The target was archaeal ribonuclease P protein component 4: MNQRKKYAQRIARERIKILFSLAQERALEGDEELARRYVEHMVNLSKKYNVRIPRDMKRMYCKKCHTFLLPGKTAQVRLKKGKVVIKCLRCGAYKRYVYRK

The starting nanobody, numbered sequentially along its chain, was: QVQLQESGGGLVQAGGSLRLSCAASGRTDDVYSMGWFRQAPGKEREFVAAINLLLNMTKYVDSVKGRFTISRDNSKNTVYLEMNSLKPEDTAVYYCGAPDKNTYRFYTEELYAYWGQGTQVTVSS

Predicted structure:
């Protein structure tokens, strides 16, 4: 990996962190559409620069429709048989992951 | 049904650090979020930081952003508040609490059903 590519990836990771924070703030304030657009931007940066979005961030938005997932508002979030089960209430998509205590 | 126990408070010089702990016991499967609130003498209790345990979603009051970090121990039903760059205005009794529902408003005191006894944090100049 050359120095210019490594530098661009570092910048992309920082911008993903910023976009995630903005998405969460807009979602908590009730601006669901702007939050979704910030999620789309961070996904597009991840694809463009081939950088991974951290797992903790990926769990908080819908992979299908990019809705920022809020328990009891935009998502149903339950613990079943040691797994966290998340239903997006905007598109109906599900995701599941193993819950570690 | 849920018991919360704080620890780690004490006296520290301005600029110093402390780590608070809050251990949950009892019906811990019903604990979806945990948070820290604080009450200075003569003031109302105010939100400090909280975490949704299923999503690791966090929220902080603006005055502590960049200085405090909330985290969790997956195996011990325990959350931590790492407090750095402490200021005299951080002096307060710190309370750990939890809502009784899985809610996106895990920072809203009125939704908290369970509380610990509080731990004193004193920051001297």

All structures and binding outcomes here were predicted by computation, and none was measured.

## Design 1

With N102W and Y107V, both in CDR3, the binder was predicted to rank far below the starting design. N102 had hydrogen-bonded to the backbone of target V77, and Y107 had rested against target L28. The variant could not be placed reliably, leaving its contacts unknown, and neither replacement was kept.

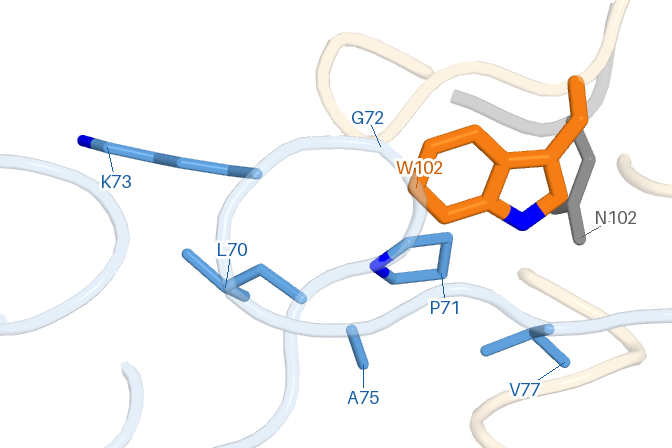
N102W laid onto the earlier pose near target P71 and V77, with the old side chain gray, the new one orange and target residues blue. Throughout, dashed lines are the polar contacts of just the one model drawn; the text follows the consensus of the predictions, so the two can differ.

## Design 2

Following L53I in CDR2 and Y107K in CDR3, the modelled complex was far less stable, and both were dropped. L53 had only grazed target Y99. No dependable pose emerged, but lysine may have been a poor substitute for an aromatic ring beside target L28.

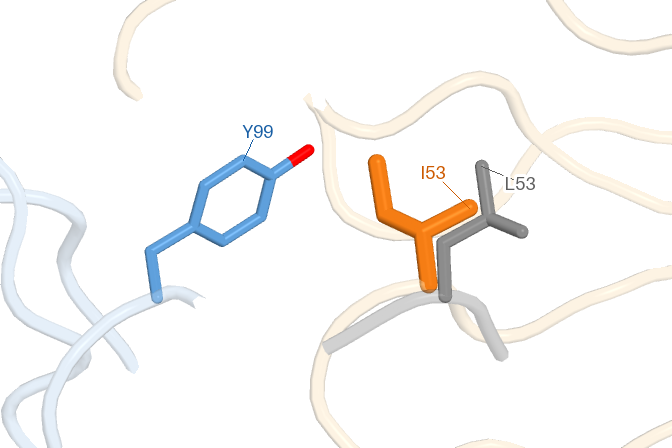
L53I beside target Y99.

## Design 3

What N56G and M57V did in CDR2 was boost predicted binding greatly, giving the best design so far. N56 had brushed target D56, whereas glycine lay lightly against target Q24 and M60. V57 kept methionine's contacts with target M60 and L70 and added Q24, L28 and F68.

Binder T58 gained another hydrogen bond to target Q24, while binder R72 and N74 lost theirs to target Y99 and K101. A compact valine beside a flexible glycine may have seated the loop better on this largely hydrophobic patch, though their contributions could not be separated.

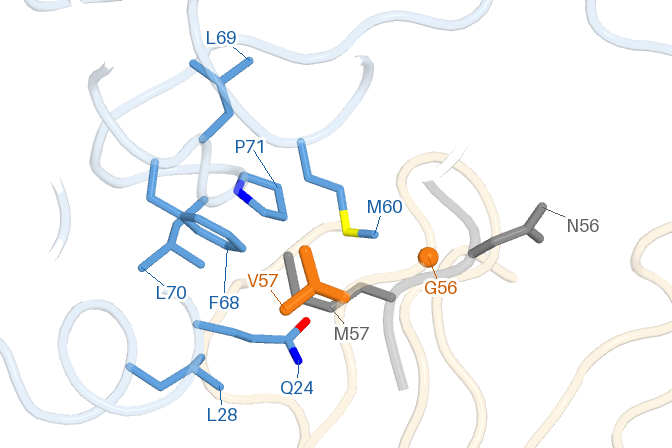
M57V and N56G among target Q24, L28, M60, F68 and L70.

## Design 4

G56N and T58I, applied to this CDR2, yielded a far looser predicted binder than the best design so far and were discarded. Its pose was uncertain. Isoleucine lacked the hydroxyl that T58 could offer target Q24, but the return of asparagine at 56 could also have been responsible.

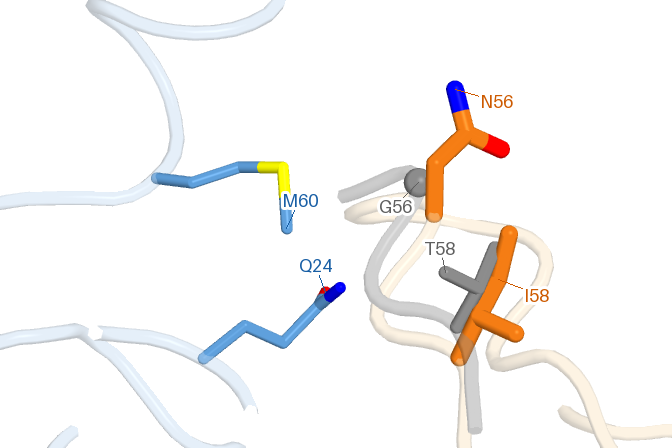
T58I and G56N near target Q24 and M60.

## Design 5

With T58Y in CDR2 and Y104M in CDR3, the binder was expected to fall far below the best design so far. Y104 had lain against target L70, P71 and K73, with a backbone hydrogen bond to P71. Losing that ring or crowding target Q24 might have mattered, but no trustworthy pose was available, and neither replacement stayed.

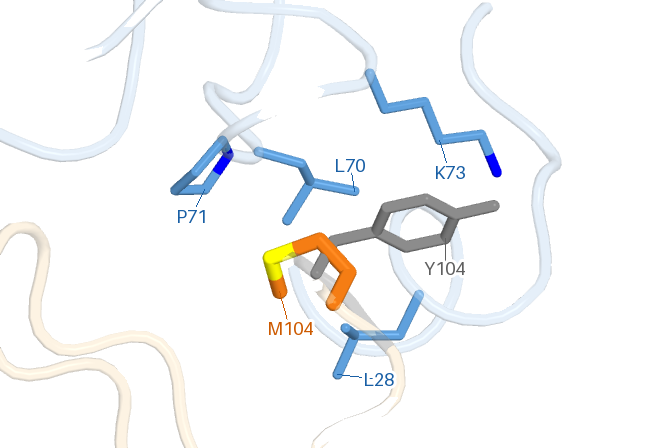
Y104M near target L70, P71 and K73.

## Design 6

Following S33G in CDR1 and N52L in CDR2, the computed complex was more stable, and both were carried forward. Position 33 made no lasting target contact before or after. N52 had only skimmed target P71, whereas leucine settled against it, plausibly because a nonpolar side chain suited the proline ring. Binder Y104 also reached target G72, although T58 lost its extra hydrogen bond to target Q24.

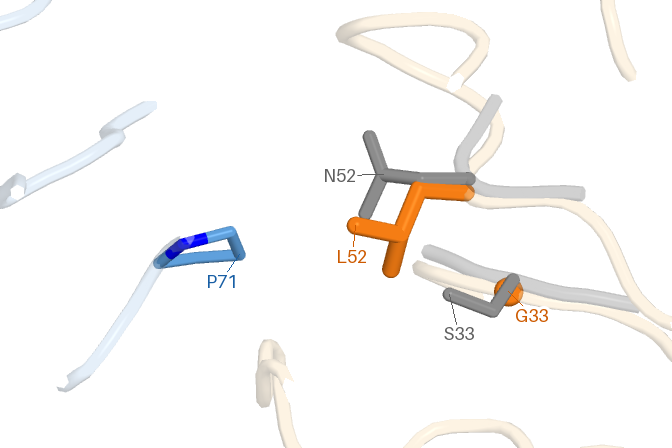
N52L and S33G, with target P71.

## Design 7

What D29R in CDR1 and V57F in CDR2 did was sharply reduce predicted binding, so both were set aside. Position 29 lost a faint contact with target L79. F57 still met target Q24, M60 and F68 but no longer L28 or L70, suggesting that the ring fitted this patch less well than valine. Binder K65 also lost a salt bridge to target E25.

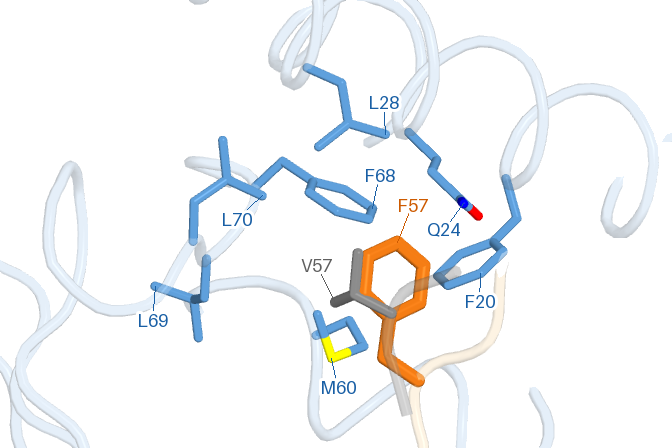
V57F among target Q24, L28, M60, F68 and L70.

## Design 8

L52F in CDR2 and N102M in CDR3 yielded a much looser binder in the model and were not retained. Both original residues had touched target P71, and methionine could not reproduce asparagine's side-chain hydrogen bonding. Without a reliable pose, the cause remained open.

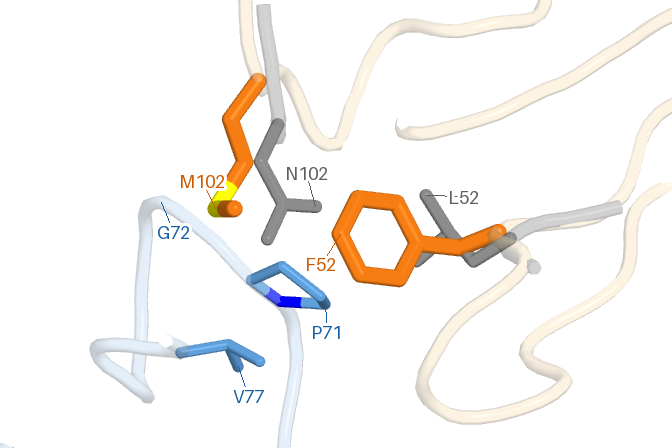
N102M and L52F near target P71, G72 and V77.

## Design 9

With L52P and N102S, the binder was predicted to rank far below the best design so far, which stood. P52 lost steady contact with the target, and S102 only skimmed target P71, G72 and V77, without the hydrogen bond. Binder V57 also left target L28 and M60, so proline may have distorted CDR2.

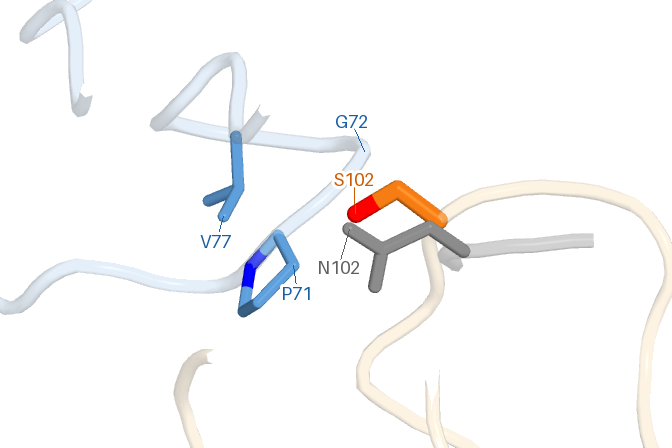
N102S beside target P71, G72 and V77.

## Design 10

Following T58I in CDR2 and P99T in CDR3, the predicted complex was more stable, making this the best design so far. I58 kept the hydrogen bond to target Q24, which used the binder's backbone and needed no hydroxyl. Isoleucine here was therefore unlikely to explain design 4 by itself. Position 99 had no steady target contact either way.

Binder T28 gained a backbone hydrogen bond to target K101, and L55 moved from target L69 back to P71. Binder V57 lost target F68, and N102 lost its bond to target V77. These mixed shifts did not clearly explain the gain.

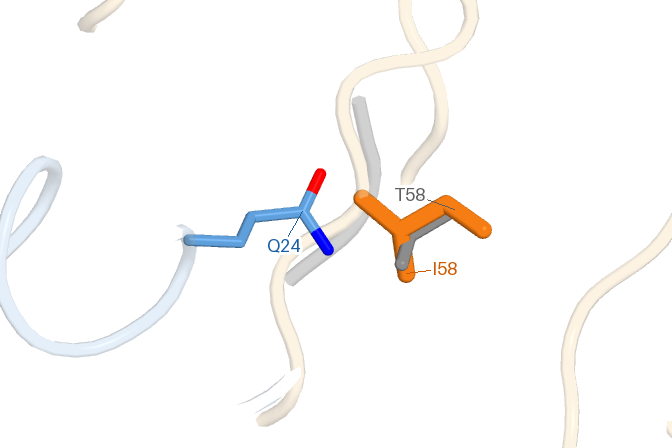
T58I beside target Q24.

## Design 11

What L52V and N102M did was reduce predicted binding, and neither was adopted. Both new residues still touched target P71, and M102 added V77. However, binder L55 traded target P71, V77 and I86 for M60 and L69, a displacement that may have outweighed methionine's added contact.

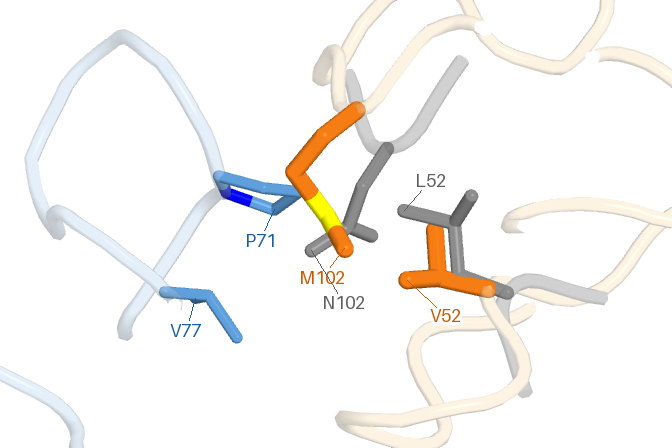
N102M and L52V with target P71 and V77.

## Design 12

L52H in CDR2 and F106L in CDR3 yielded a far looser modelled binder and were dropped. H52 still lay against target P71, while position 106 lost its light touch on target L28. Binder K59 also left L28, and V57 left target Q24, suggesting a poorer fit along that helix.

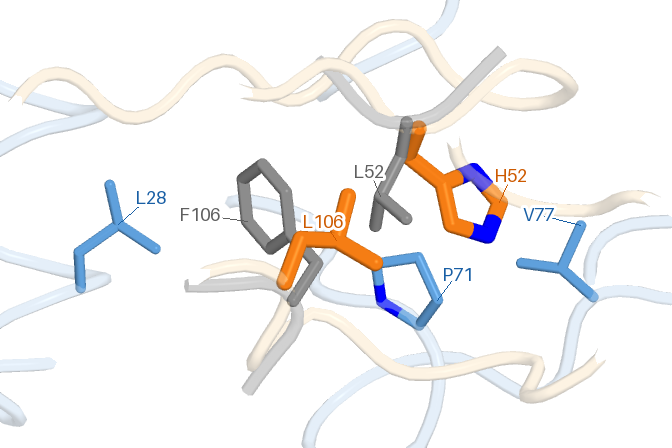
L52H and F106L near target L28, P71 and V77.

## Design 13

With L52Y and K59I in CDR2, the binder was expected to rank far below the best design so far, so neither was kept. Y52 reached target V77 as well as P71, but binder L55 lost P71. I59 only grazed target Q24 and L28, perhaps lacking the reach that had let lysine's long aliphatic stem lie against L28.

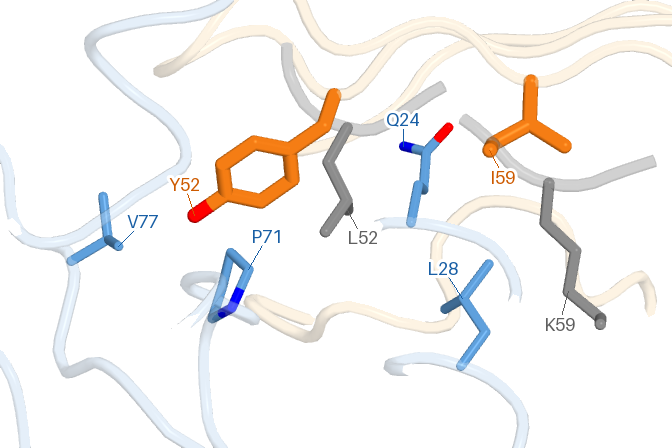
L52Y and K59I with target Q24, L28, P71 and V77.

## Design 14

Following L55E in CDR2 and N102F in CDR3, the computed complex was far less stable, and both were discarded. L55 had nestled among target P71, V77 and I86, while N102 had touched P71. The new pose was unresolved, but burying a charge among those nonpolar residues would probably have been costly.

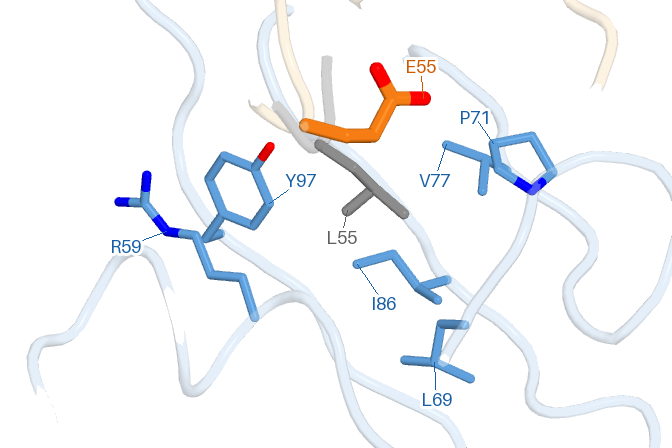
L55E laid onto the earlier pose near target P71, V77 and I86.

## Design 15

What D29F in CDR1 and F106Y in CDR3 did was cut predicted binding heavily, and neither stayed. Position 29 lost its faint contact with target K101, while Y106 brushed target L28 as phenylalanine had. Binder V57 lost target Q24, L28 and L70, a plausible cause that the small local changes did not explain.

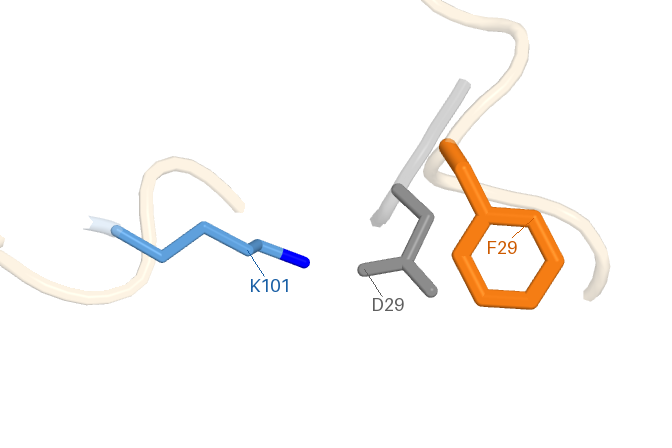
D29F near target K101.

## Design 16

L53Q in CDR2 and Y104V in CDR3 yielded a much looser predicted binder and were set aside. Position 53 remained marginal against target Y99. V104 kept target L70 but lost G72, K73 and the backbone hydrogen bond to P71. As with methionine earlier, tyrosine's broad ring seemed hard to replace on this target loop.

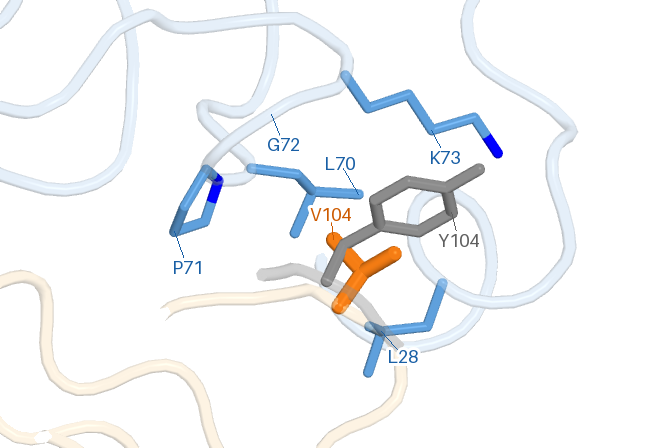
Y104V beside target L70, P71, G72 and K73.

## Design 17

With G56S and K59G in CDR2, the binder was predicted to fall far below the best design so far, which was retained. S56 skimmed target Q24 and M60 as glycine had, but G59 had no side chain to lay against target L28. Binder V57 also lost target Q24. Either the lost packing or altered loop flexibility could have contributed.

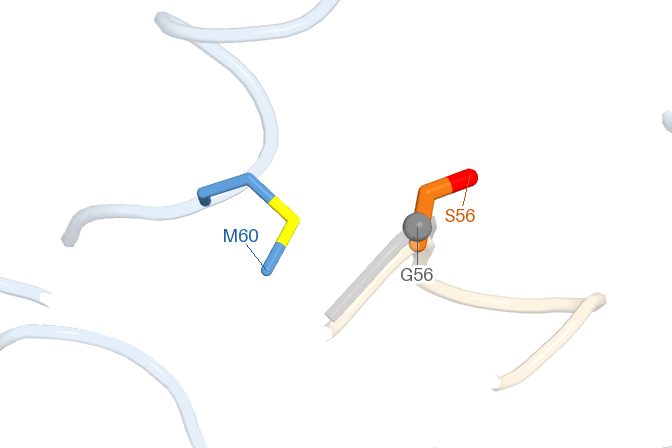
G56S near target M60.

## Design 18

Following Y32F in CDR1 and L52I in CDR2, the modelled complex was far less stable, and neither was kept. Position 32 had no steady target contact, and I52 still touched target P71. Binder N102 lost P71 and Y104 lost target G72, but V57 regained target F68 and N102 its bond to target V77. The contacts did not account for so large a drop.

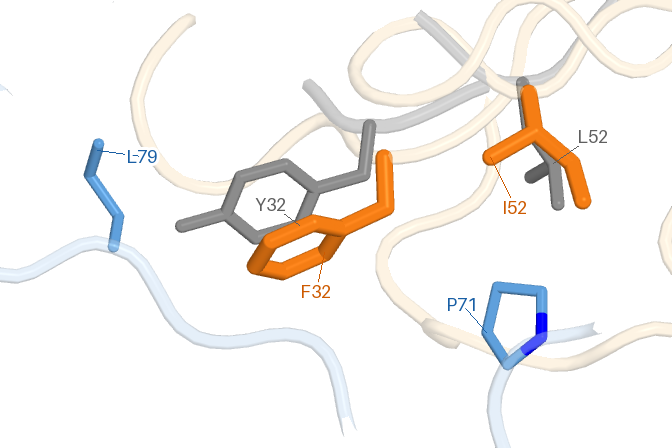
L52I and Y32F with target P71 and L79.

## The final design

Design 10 was the best overall, carrying S33G, N52L, N56G, M57V, T58I and P99T. It was predicted to bind far better than the start, with a confidently modelled interface.

Its sequence was: QVQLQESGGGLVQAGGSLRLSCAASGRTDDVYGMGWFRQAPGKEREFVAAILLLLGVIKYVDSVKGRFTISRDNSKNTVYLEMNSLKPEDTAVYYCGATDKNTYRFYTEELYAYWGQGTQVTVSS

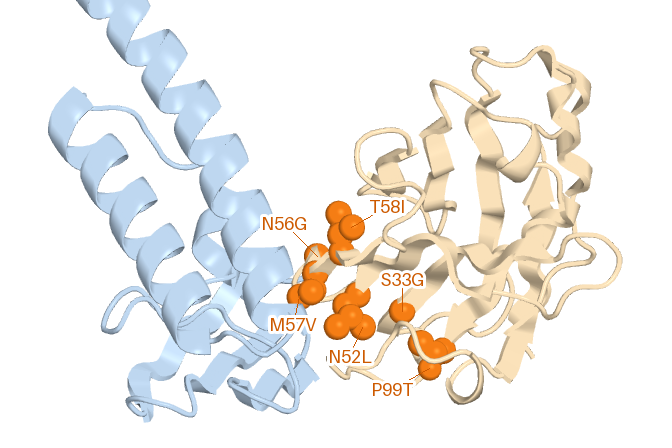
The final complex, with the target pale blue, the binder pale orange and side chains differing from the start as orange spheres.

The predictions favored an interface led by aliphatic side chains in CDR2. Binder L52 met target P71, L55 sat among target P71, V77 and I86, and V57 covered target Q24, L28, M60 and L70, with glycine preferred at 56. Binder L54, never varied, lay against target V77, V84 and Y99. Binder K59 supplied a long stem against target L28, while in CDR3 the small polar N102 and aromatic Y104 held the target loop around P71. Backbone hydrogen bonds joined binder T28, L54, I58 and Y104 to target K101, Y97, Q24 and P71, respectively.

Because replacements always came in pairs, the cautions were inferences. The predictions disfavored exchanging binder L52 even for close relatives, putting a charge at 55 or a bulky ring at 57, shortening K59, and replacing N102, Y104 or Y107. They favored keeping binder L55 and V57 seated on their hydrophobic patches over adding contacts nearby.